# Two helices against a strand-and-loop face: worked questions on a minibinder

The target is a DUF4183 domain-containing protein from the bacterium Peribacillus faecalis; the name marks a domain whose function is unknown. The chain used here may be one domain of the full protein.

Target sequence: MDENHFFSPKKVEVCEYYTLSDGCRKMYTDEDALKEYSSETIFPPCEVSYYNLFINGVLQPPSAYCVEKGKLILKTADIPIRNAPIILQMIKL

The binder is a 70-residue minibinder that meets the target with two helices, called helix 1 and helix 2 below.

Starting binder sequence: SKEERAEKIKKLVELQIKILFITMEIAKKIREANKKGDDEKARQNLIILIGYNIILRIILIEIQKLLQQN

Predicted starting complex, target first:
Amino acid sequence: MDENHFFSPKKVEVCEYYTLSDGCRKMYTDEDALKEYSSETIFPPCEVSYYNLFINGVLQPPSAYCVEKGKLILKTADIPIRNAPIILQMIKL
Amino acid sequence: SKEERAEKIKKLVELQIKILFITMEIAKKIREANKKGDDEKARQNLIILIGYNIILRIILIEIQKLLQQN
């Protein structure tokens, strides 16, 4: 990722993934995306500088989730209430 | 009290929601700047976004403290 900065400064990108909790699951994939609101698929950690995860408008600490290519995995004991918005922001510096 | 703590948490959550919407607007501005090739505007908006990310982290820490006072 960083090697692209030598000759052409890397563009800043902010990508967003949107879905809704079904009240039952802790794992969400690209197939769960609300396409009208999502700008991209879920990028793995090696392609982003950092994430912000909001569940029902509340920012989650990094220890509360794990991201893999195409997957968002919630690590808390609690499952988000049904229809809670889940918004993953992917910031590429 | 529990009632005072709950009201503080509610206000902090409301503030996080406002900041979330602000960061979403900043993300749109960055994407628009990238489409135009305006790298300076994209980076100026990134600096603003980083500032809001710091505020979000401060709010998260405060909410976590209040939740641990049970």

The site on the target combines strands and loops. Val12, Val14, Phe54, Val58, Leu59, Pro61, Ile87 and Leu93 offer nonpolar surface. Among them sit polar and charged groups: Lys11, Glu13, Glu16, Tyr50, Asn52 and Gln89. A binder therefore has to match greasy patches and polar ones side by side.

All structures and effects described here are computed predictions, judged at the binding interface, not measurements. Whether any of these designs really binds is unknown. Each mutant is compared with the parent, meaning the best design so far; at the outset, that is the starting binder.

## Helix 2 along Tyr50, Leu59 and Phe54

Binder Asn53 sits on helix 2, where it hydrogen-bonds to target Tyr50 and Asn52 and packs against Tyr50. Does the Asn53→Val mutant lose affinity for the target?

Yes, a loss of affinity is predicted, and the parent is kept. The model gives no reliable placement for Val53, so its new contacts can't be read. A likely reason is that valine's side chain is nonpolar and cannot replace asparagine's hydrogen bonds.

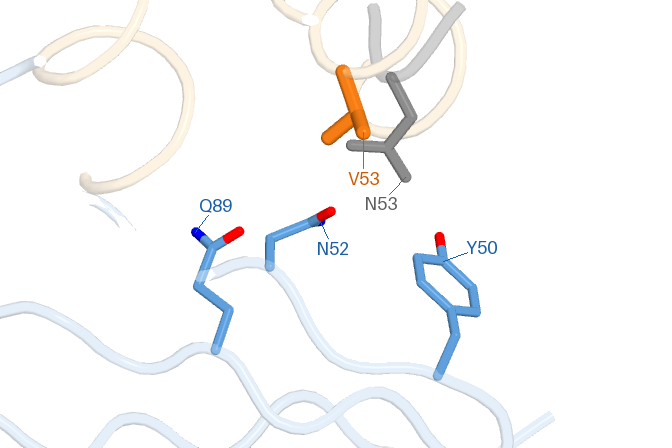
Asn53→Val on the binder, with target Tyr50, Asn52 and Gln89; the old side chain is gray, the new one orange and the target's residues blue. Throughout, dashed lines are the polar contacts of just the one model drawn; a bond that most other predictions lack is treated as absent in the text.

One turn further along helix 2, binder Arg57 lies against target Leu59. Should Arg57→Lys, which keeps the positive charge, be considered a gain-of-binding replacement?

No, it is predicted to lose binding, and the parent is unchanged. The position of Lys57 is too uncertain to list contacts. Since the charge is the same, the larger arginine head group may be what matters here.

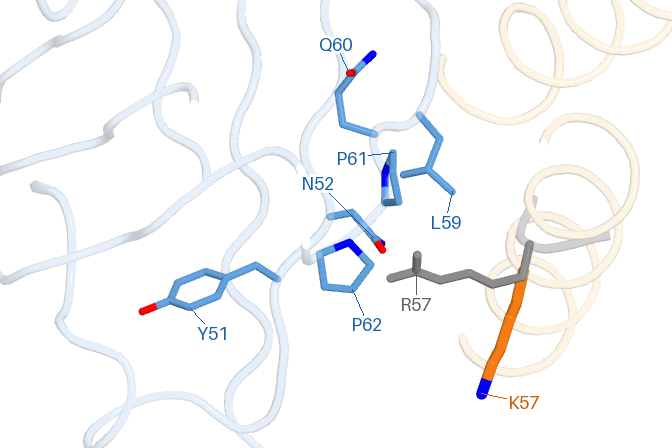
Arg57→Lys on the binder, with target Tyr51, Asn52, Leu59, Gln60, Pro61 and Pro62.

Binder Leu56 packs against target Phe54. I'm deciding whether to order the Leu56→Met mutant. Does it bind the target better or worse than the parent?

Neither; predicted binding is about the same, so the parent stays. Met56 still packs against Phe54, while neighboring Asn53 no longer packs against Tyr50. One nonpolar side chain has taken over from another, which probably explains the small effect.

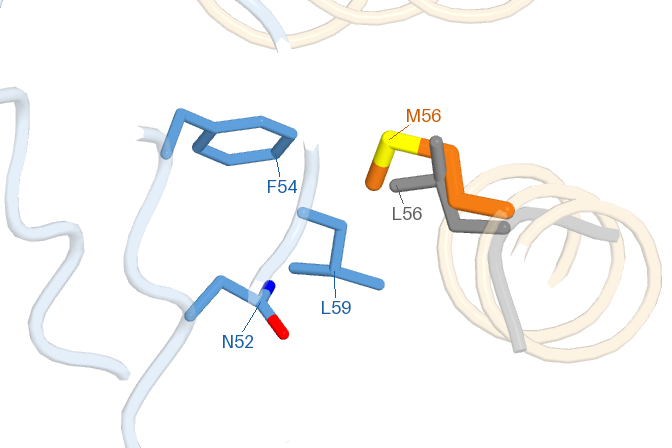
Leu56→Met on the binder, with target Asn52, Phe54 and Leu59.

Binder Arg43, also on helix 2, has no steady contact with the target in the parent. Does Arg43→Tyr make this a better binder?

No, the prediction shows no real difference, and the replacement is not carried forward. Tyr43 only grazes target Val12. With so little contact before or after, a small effect is unsurprising.

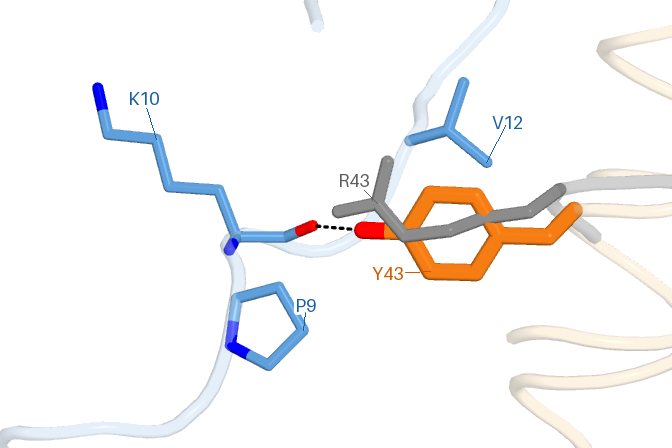
Arg43→Tyr on the binder, with target Pro9, Lys10 and Val12.

## Helix 1 across Val14, Glu16 and Phe54

Binder Arg31 does several jobs on helix 1. Its side chain hydrogen-bonds to the backbone of target Val14, forms a salt bridge with Glu16 and packs against Ser39. I'd be much obliged if you could tell me whether Arg31→Tyr improves the affinity of this binder.

No, affinity is predicted to drop, and the parent remains. Tyr31 has no dependable modelled position. Tyrosine carries no positive charge, so it cannot form the salt bridge with Glu16, and that is the likeliest cost.

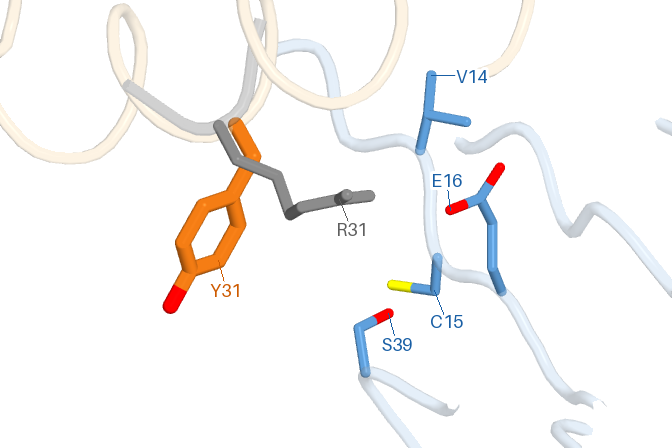
Arg31→Tyr, with the mutant laid onto the earlier design's pose, and target Val14, Cys15, Glu16 and Ser39.

One turn back on the same helix, the small side chain of binder Ala27 packs against target Val14. Does the Ala27→Lys mutant lose affinity for the target?

Yes, and the predicted loss is large; the parent stays in place. Where Lys27 goes is unclear from the model. The replacement adds both length and charge, and a charged group suits the nonpolar contact with Val14 poorly. This mutant alone can't say which of the two does the harm.

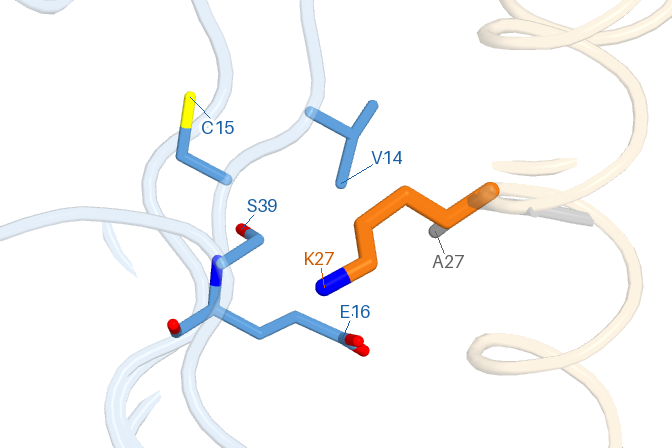
Ala27→Lys, with the mutant laid onto the earlier design's pose, and target Val14, Cys15, Glu16 and Ser39.

Binder Leu20 packs against target Phe54 and Ile87. Should Leu20→Tyr be considered a gain-of-binding replacement?

No, a loss of binding is predicted, and the parent is retained. Tyr20 cannot be placed with confidence. Tyrosine is bulkier than leucine and brings a polar hydroxyl, either of which could disturb a nonpolar contact.

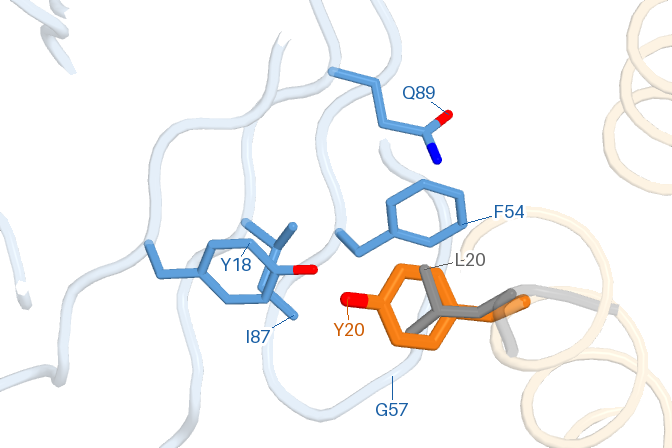
Leu20→Tyr on the binder, with target Tyr18, Phe54, Gly57, Ile87 and Gln89.

The same leucine can be exchanged for something smaller and charged. I'm deciding whether to order the Leu20→Asp mutant. Does it bind better or worse than the parent, which still has Leu20 against Phe54 and Ile87?

Worse, by a wide margin in the prediction, so the parent holds. Asp20 has no trustworthy pose either. A negative charge facing two nonpolar residues is a probable cause, and polarity at this position would fit both losses.

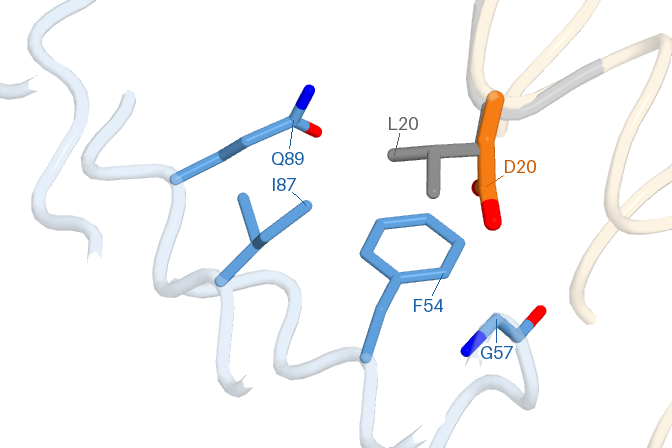
Leu20→Asp, with the mutant laid onto the earlier design's pose, and target Phe54, Gly57, Ile87 and Gln89.

## Helix 2 from Tyr50 to Leu93

Binder Asn53, with its hydrogen bonds to target Tyr50 and Asn52 and its packing on Tyr50, can also be given a charge at nearly the same size. Does Asn53→Asp make this a better binder?

Yes, much better by prediction, and the Asp53 design becomes the new parent. Asp53 keeps every listed contact of Asn53, and binder Asn34 gains a hydrogen bond to target Glu13. Hydrogen bonds from a charged group can be stronger, which may contribute, but the contacts alone don't account for so large a gain.

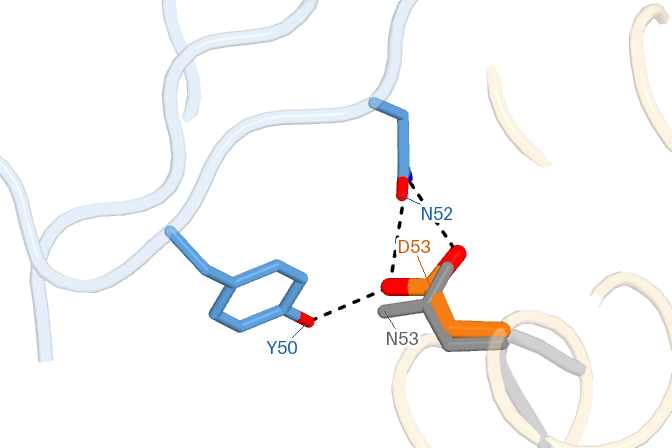
Asn53→Asp on the binder, with target Tyr50 and Asn52.

Binder Ile50 makes only slight contact with target Tyr50 and Leu93. I'd be much obliged if you could tell me whether Ile50→Ser improves affinity.

No, affinity is expected to fall sharply, and the Asp53 parent stands. Ser50 has no steady contact with the target. Serine is smaller and polar, so some nonpolar contact is lost, yet the original touch was too light to explain the size of the drop.

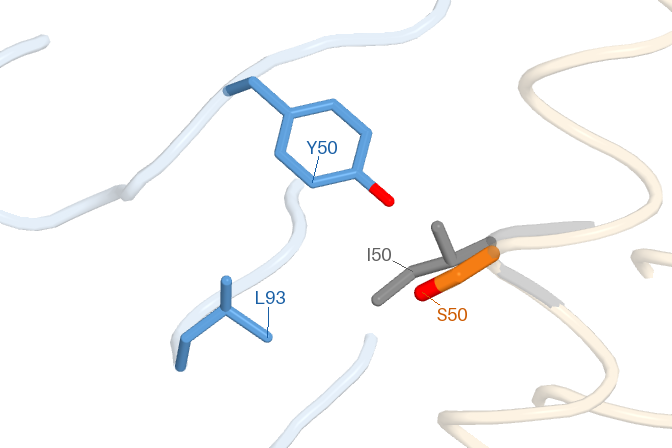
Ile50→Ser on the binder, with target Tyr50 and Leu93.

Binder Leu46 packs against target Val12 and Leu93. Does the Leu46→Phe mutant lose affinity for the target?

No, predicted affinity is preserved, though not improved, so the parent is unchanged. Phe46 keeps both contacts and adds Ile91, while the hydrogen bond between binder Asn34 and target Glu13 disappears. Both side chains are nonpolar, which probably explains why the swap is tolerated.

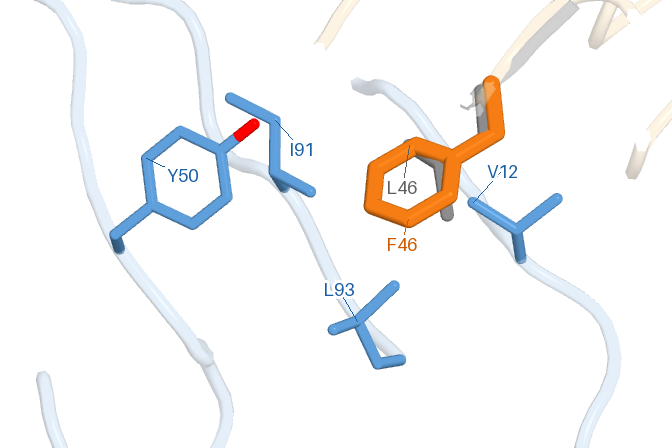
Leu46→Phe on the binder, with target Val12, Tyr50, Ile91 and Leu93.

## Helix 1 at Val14 and Val58

Binder Ala27, packed on target Val14, can be lengthened without adding charge. Should Ala27→Met be considered a gain-of-binding replacement?

No, binding is predicted to be neutral, and Ala27 stays in the parent. Met27 reaches Val14, Cys15, Glu16 and Gln89, and binder Ile30 now packs on Val14, but Asn34 loses its hydrogen bond to Glu13. Because a long, uncharged side chain is tolerated, the charge is the likelier fault in Ala27→Lys. The extra contacts bring no predicted benefit.

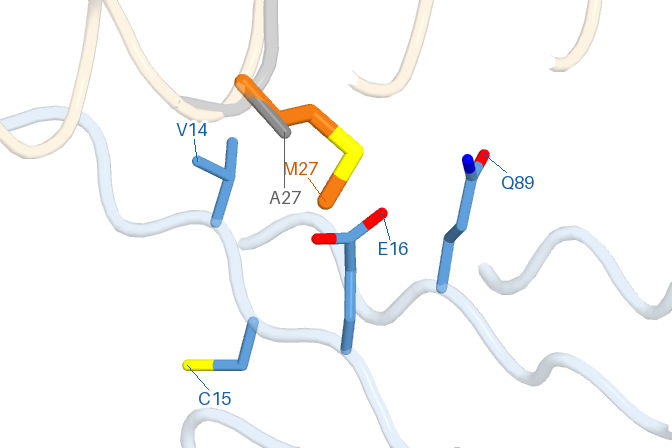
Ala27→Met on the binder, with target Val14, Cys15, Glu16 and Gln89.

Near the start of helix 1, binder Val13 packs against target Val58. I'm deciding whether to order the Val13→Lys mutant. Does it bind the target better or worse than the parent?

Better; binding is predicted to improve, and the parent now carries both Asp53 and Lys13. Lys13 still packs on Val58, although Asn34 again loses its hydrogen bond to Glu13. Lysine's long carbon chain can plausibly cover a nonpolar residue, which explains the retained contact but not the gain.

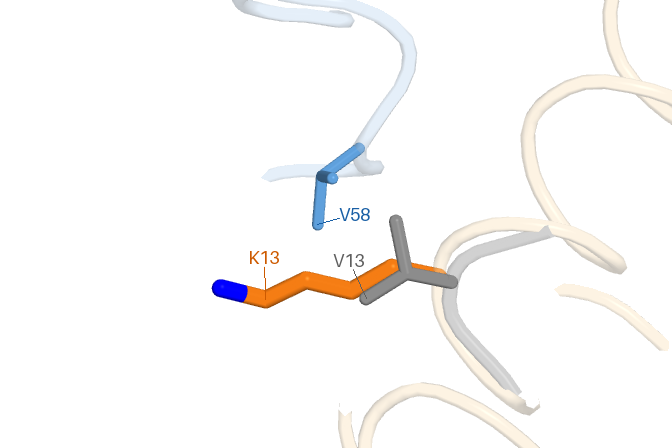
Val13→Lys on the binder, with target Val58.

## The Leu59 and Pro61 loop

Binder Leu60, toward the end of helix 2, packs against target Leu59 and Pro61. Does Leu60→Tyr make this a better binder?

No, a far worse one by prediction, and the parent with Asp53 and Lys13 is kept. Tyr60 still packs on Pro61 but no longer on Leu59. The lost nonpolar contact is a reasonable explanation for at least part of the drop.

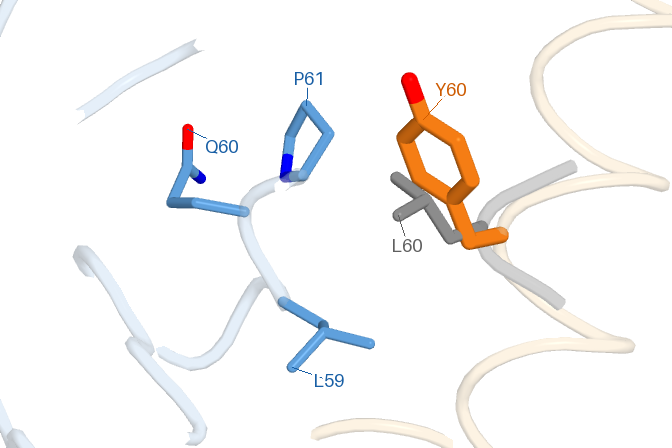
Leu60→Tyr on the binder, with target Leu59, Gln60 and Pro61.

## Helix 1 facing Val12, Val14 and Glu16

Binder Arg31 still bonds to the backbone of target Val14, pairs with Glu16 and packs on Ser39. I'd be much obliged if you could tell me whether Arg31→Asn, which is shorter and uncharged but still polar, improves affinity.

No, a large drop in affinity is predicted, and Arg31 remains in the parent. Asn31 keeps the hydrogen bond to the Val14 backbone but loses the salt bridge and the Ser39 packing; binder Leu49 also stops packing on Val14. Like tyrosine, asparagine lacks the charge needed to pair with Glu16, a likely shared cause.

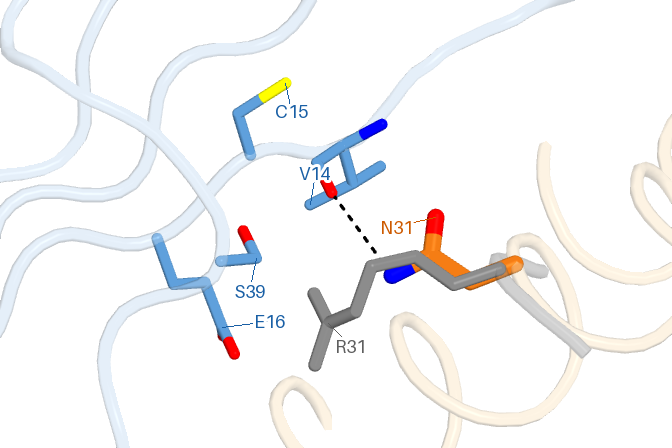
Arg31→Asn on the binder, with target Val14, Cys15, Glu16 and Ser39.

Binder Asn34 uses its side chain to hydrogen-bond to the backbone of target Val12. Does the Asn34→Phe mutant lose affinity for the target?

Yes, heavily, according to the prediction, and the parent is not replaced. Phe34 has no well-defined modelled position. Its side chain is large and nonpolar and can't supply asparagine's hydrogen bond, which probably accounts for some of the loss.

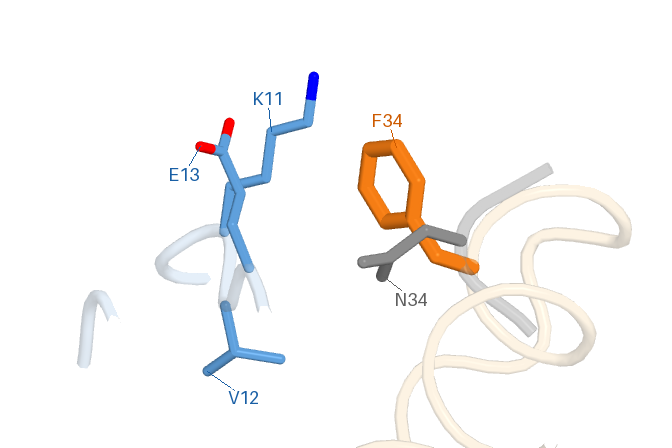
Asn34→Phe on the binder, with target Lys11, Val12 and Glu13.

## Helix 2 over Val12 and Val14

Binder Ala42 makes only a faint contact with target Val12. Should Ala42→Glu be considered a gain-of-binding replacement?

No, it is predicted to lose a great deal of binding, and the parent keeps Ala42. Yet Glu42 hydrogen-bonds to the Val12 backbone and packs on Val12, while binder Ile30 gains packing on Val14. These contacts point the other way, so they don't explain the result.

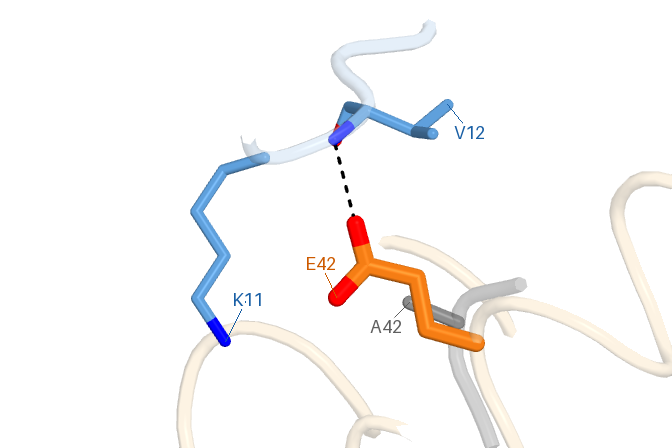
Ala42→Glu on the binder, with target Lys11 and Val12.

Binder Leu49 packs against target Val14. I'm deciding whether to order the Leu49→Met mutant. Does it bind better or worse than the parent?

Better; improved binding is predicted, and Met49 joins Asp53 and Lys13. Met49 keeps the packing on Val14, and binder Arg43 now packs on Val12. That added contact may help, but it is thin evidence for the cause.

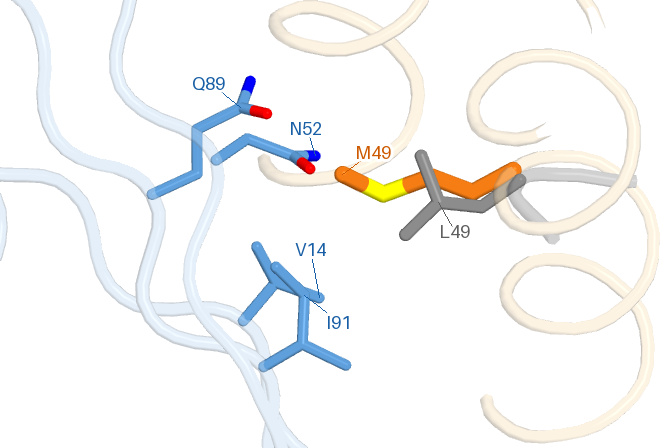
Leu49→Met on the binder, with target Val14, Asn52, Gln89 and Ile91.

## The whole interface

The best design overall carries Asn53→Asp/Val13→Lys/Leu49→Met and is predicted to bind far better than the starting binder.

Final binder sequence: SKEERAEKIKKLKELQIKILFITMEIAKKIREANKKGDDEKARQNLIIMIGYDIILRIILIEIQKLLQQN

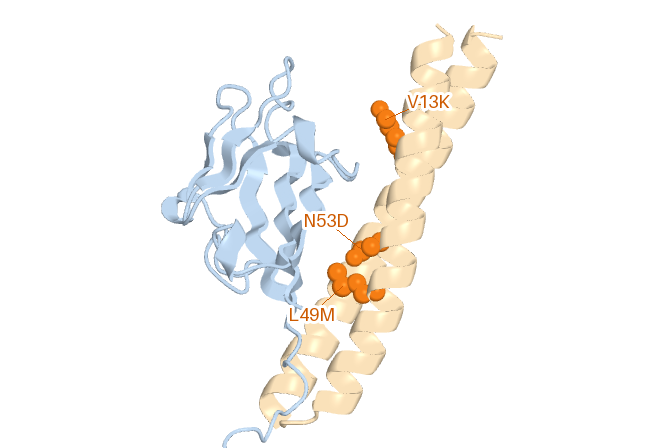
The whole final complex, with the target pale blue, the binder pale orange and the side chains that differ from the start shown as orange spheres.

What does this target want from a binder? On helix 1, the predictions favor a positively charged arginine at 31, able to pair with target Glu16 while bonding to the Val14 backbone; neither tyrosine nor asparagine substitutes for it. They favor asparagine over phenylalanine at 34, beside the Val12 backbone. Position 20 needs a nonpolar side chain such as leucine against Phe54 and Ile87. Position 27 accepts alanine or methionine against Val14, but not lysine. Lysine does suit position 13, beside Val58, so a charge has to be judged by its place.

On helix 2, the predictions favor aspartate at 53, facing Tyr50 and Asn52, with asparagine second and valine poorer. They favor arginine over lysine at 57 and leucine over tyrosine at 60, where Leu59 and Pro61 lie. Positions 46 and 56 tolerate a change of nonpolar side chain, and methionine is preferred to leucine at 49. Isoleucine at 50 and alanine at 42 are best left alone, though their contacts don't show why.

The things to avoid are charge against the nonpolar patch around Phe54 and Ile87, loss of the partner for Glu16, and trust in contact gains alone. Ala27→Met gains contacts without predicted benefit, and Ala42→Glu gains them with a large predicted loss.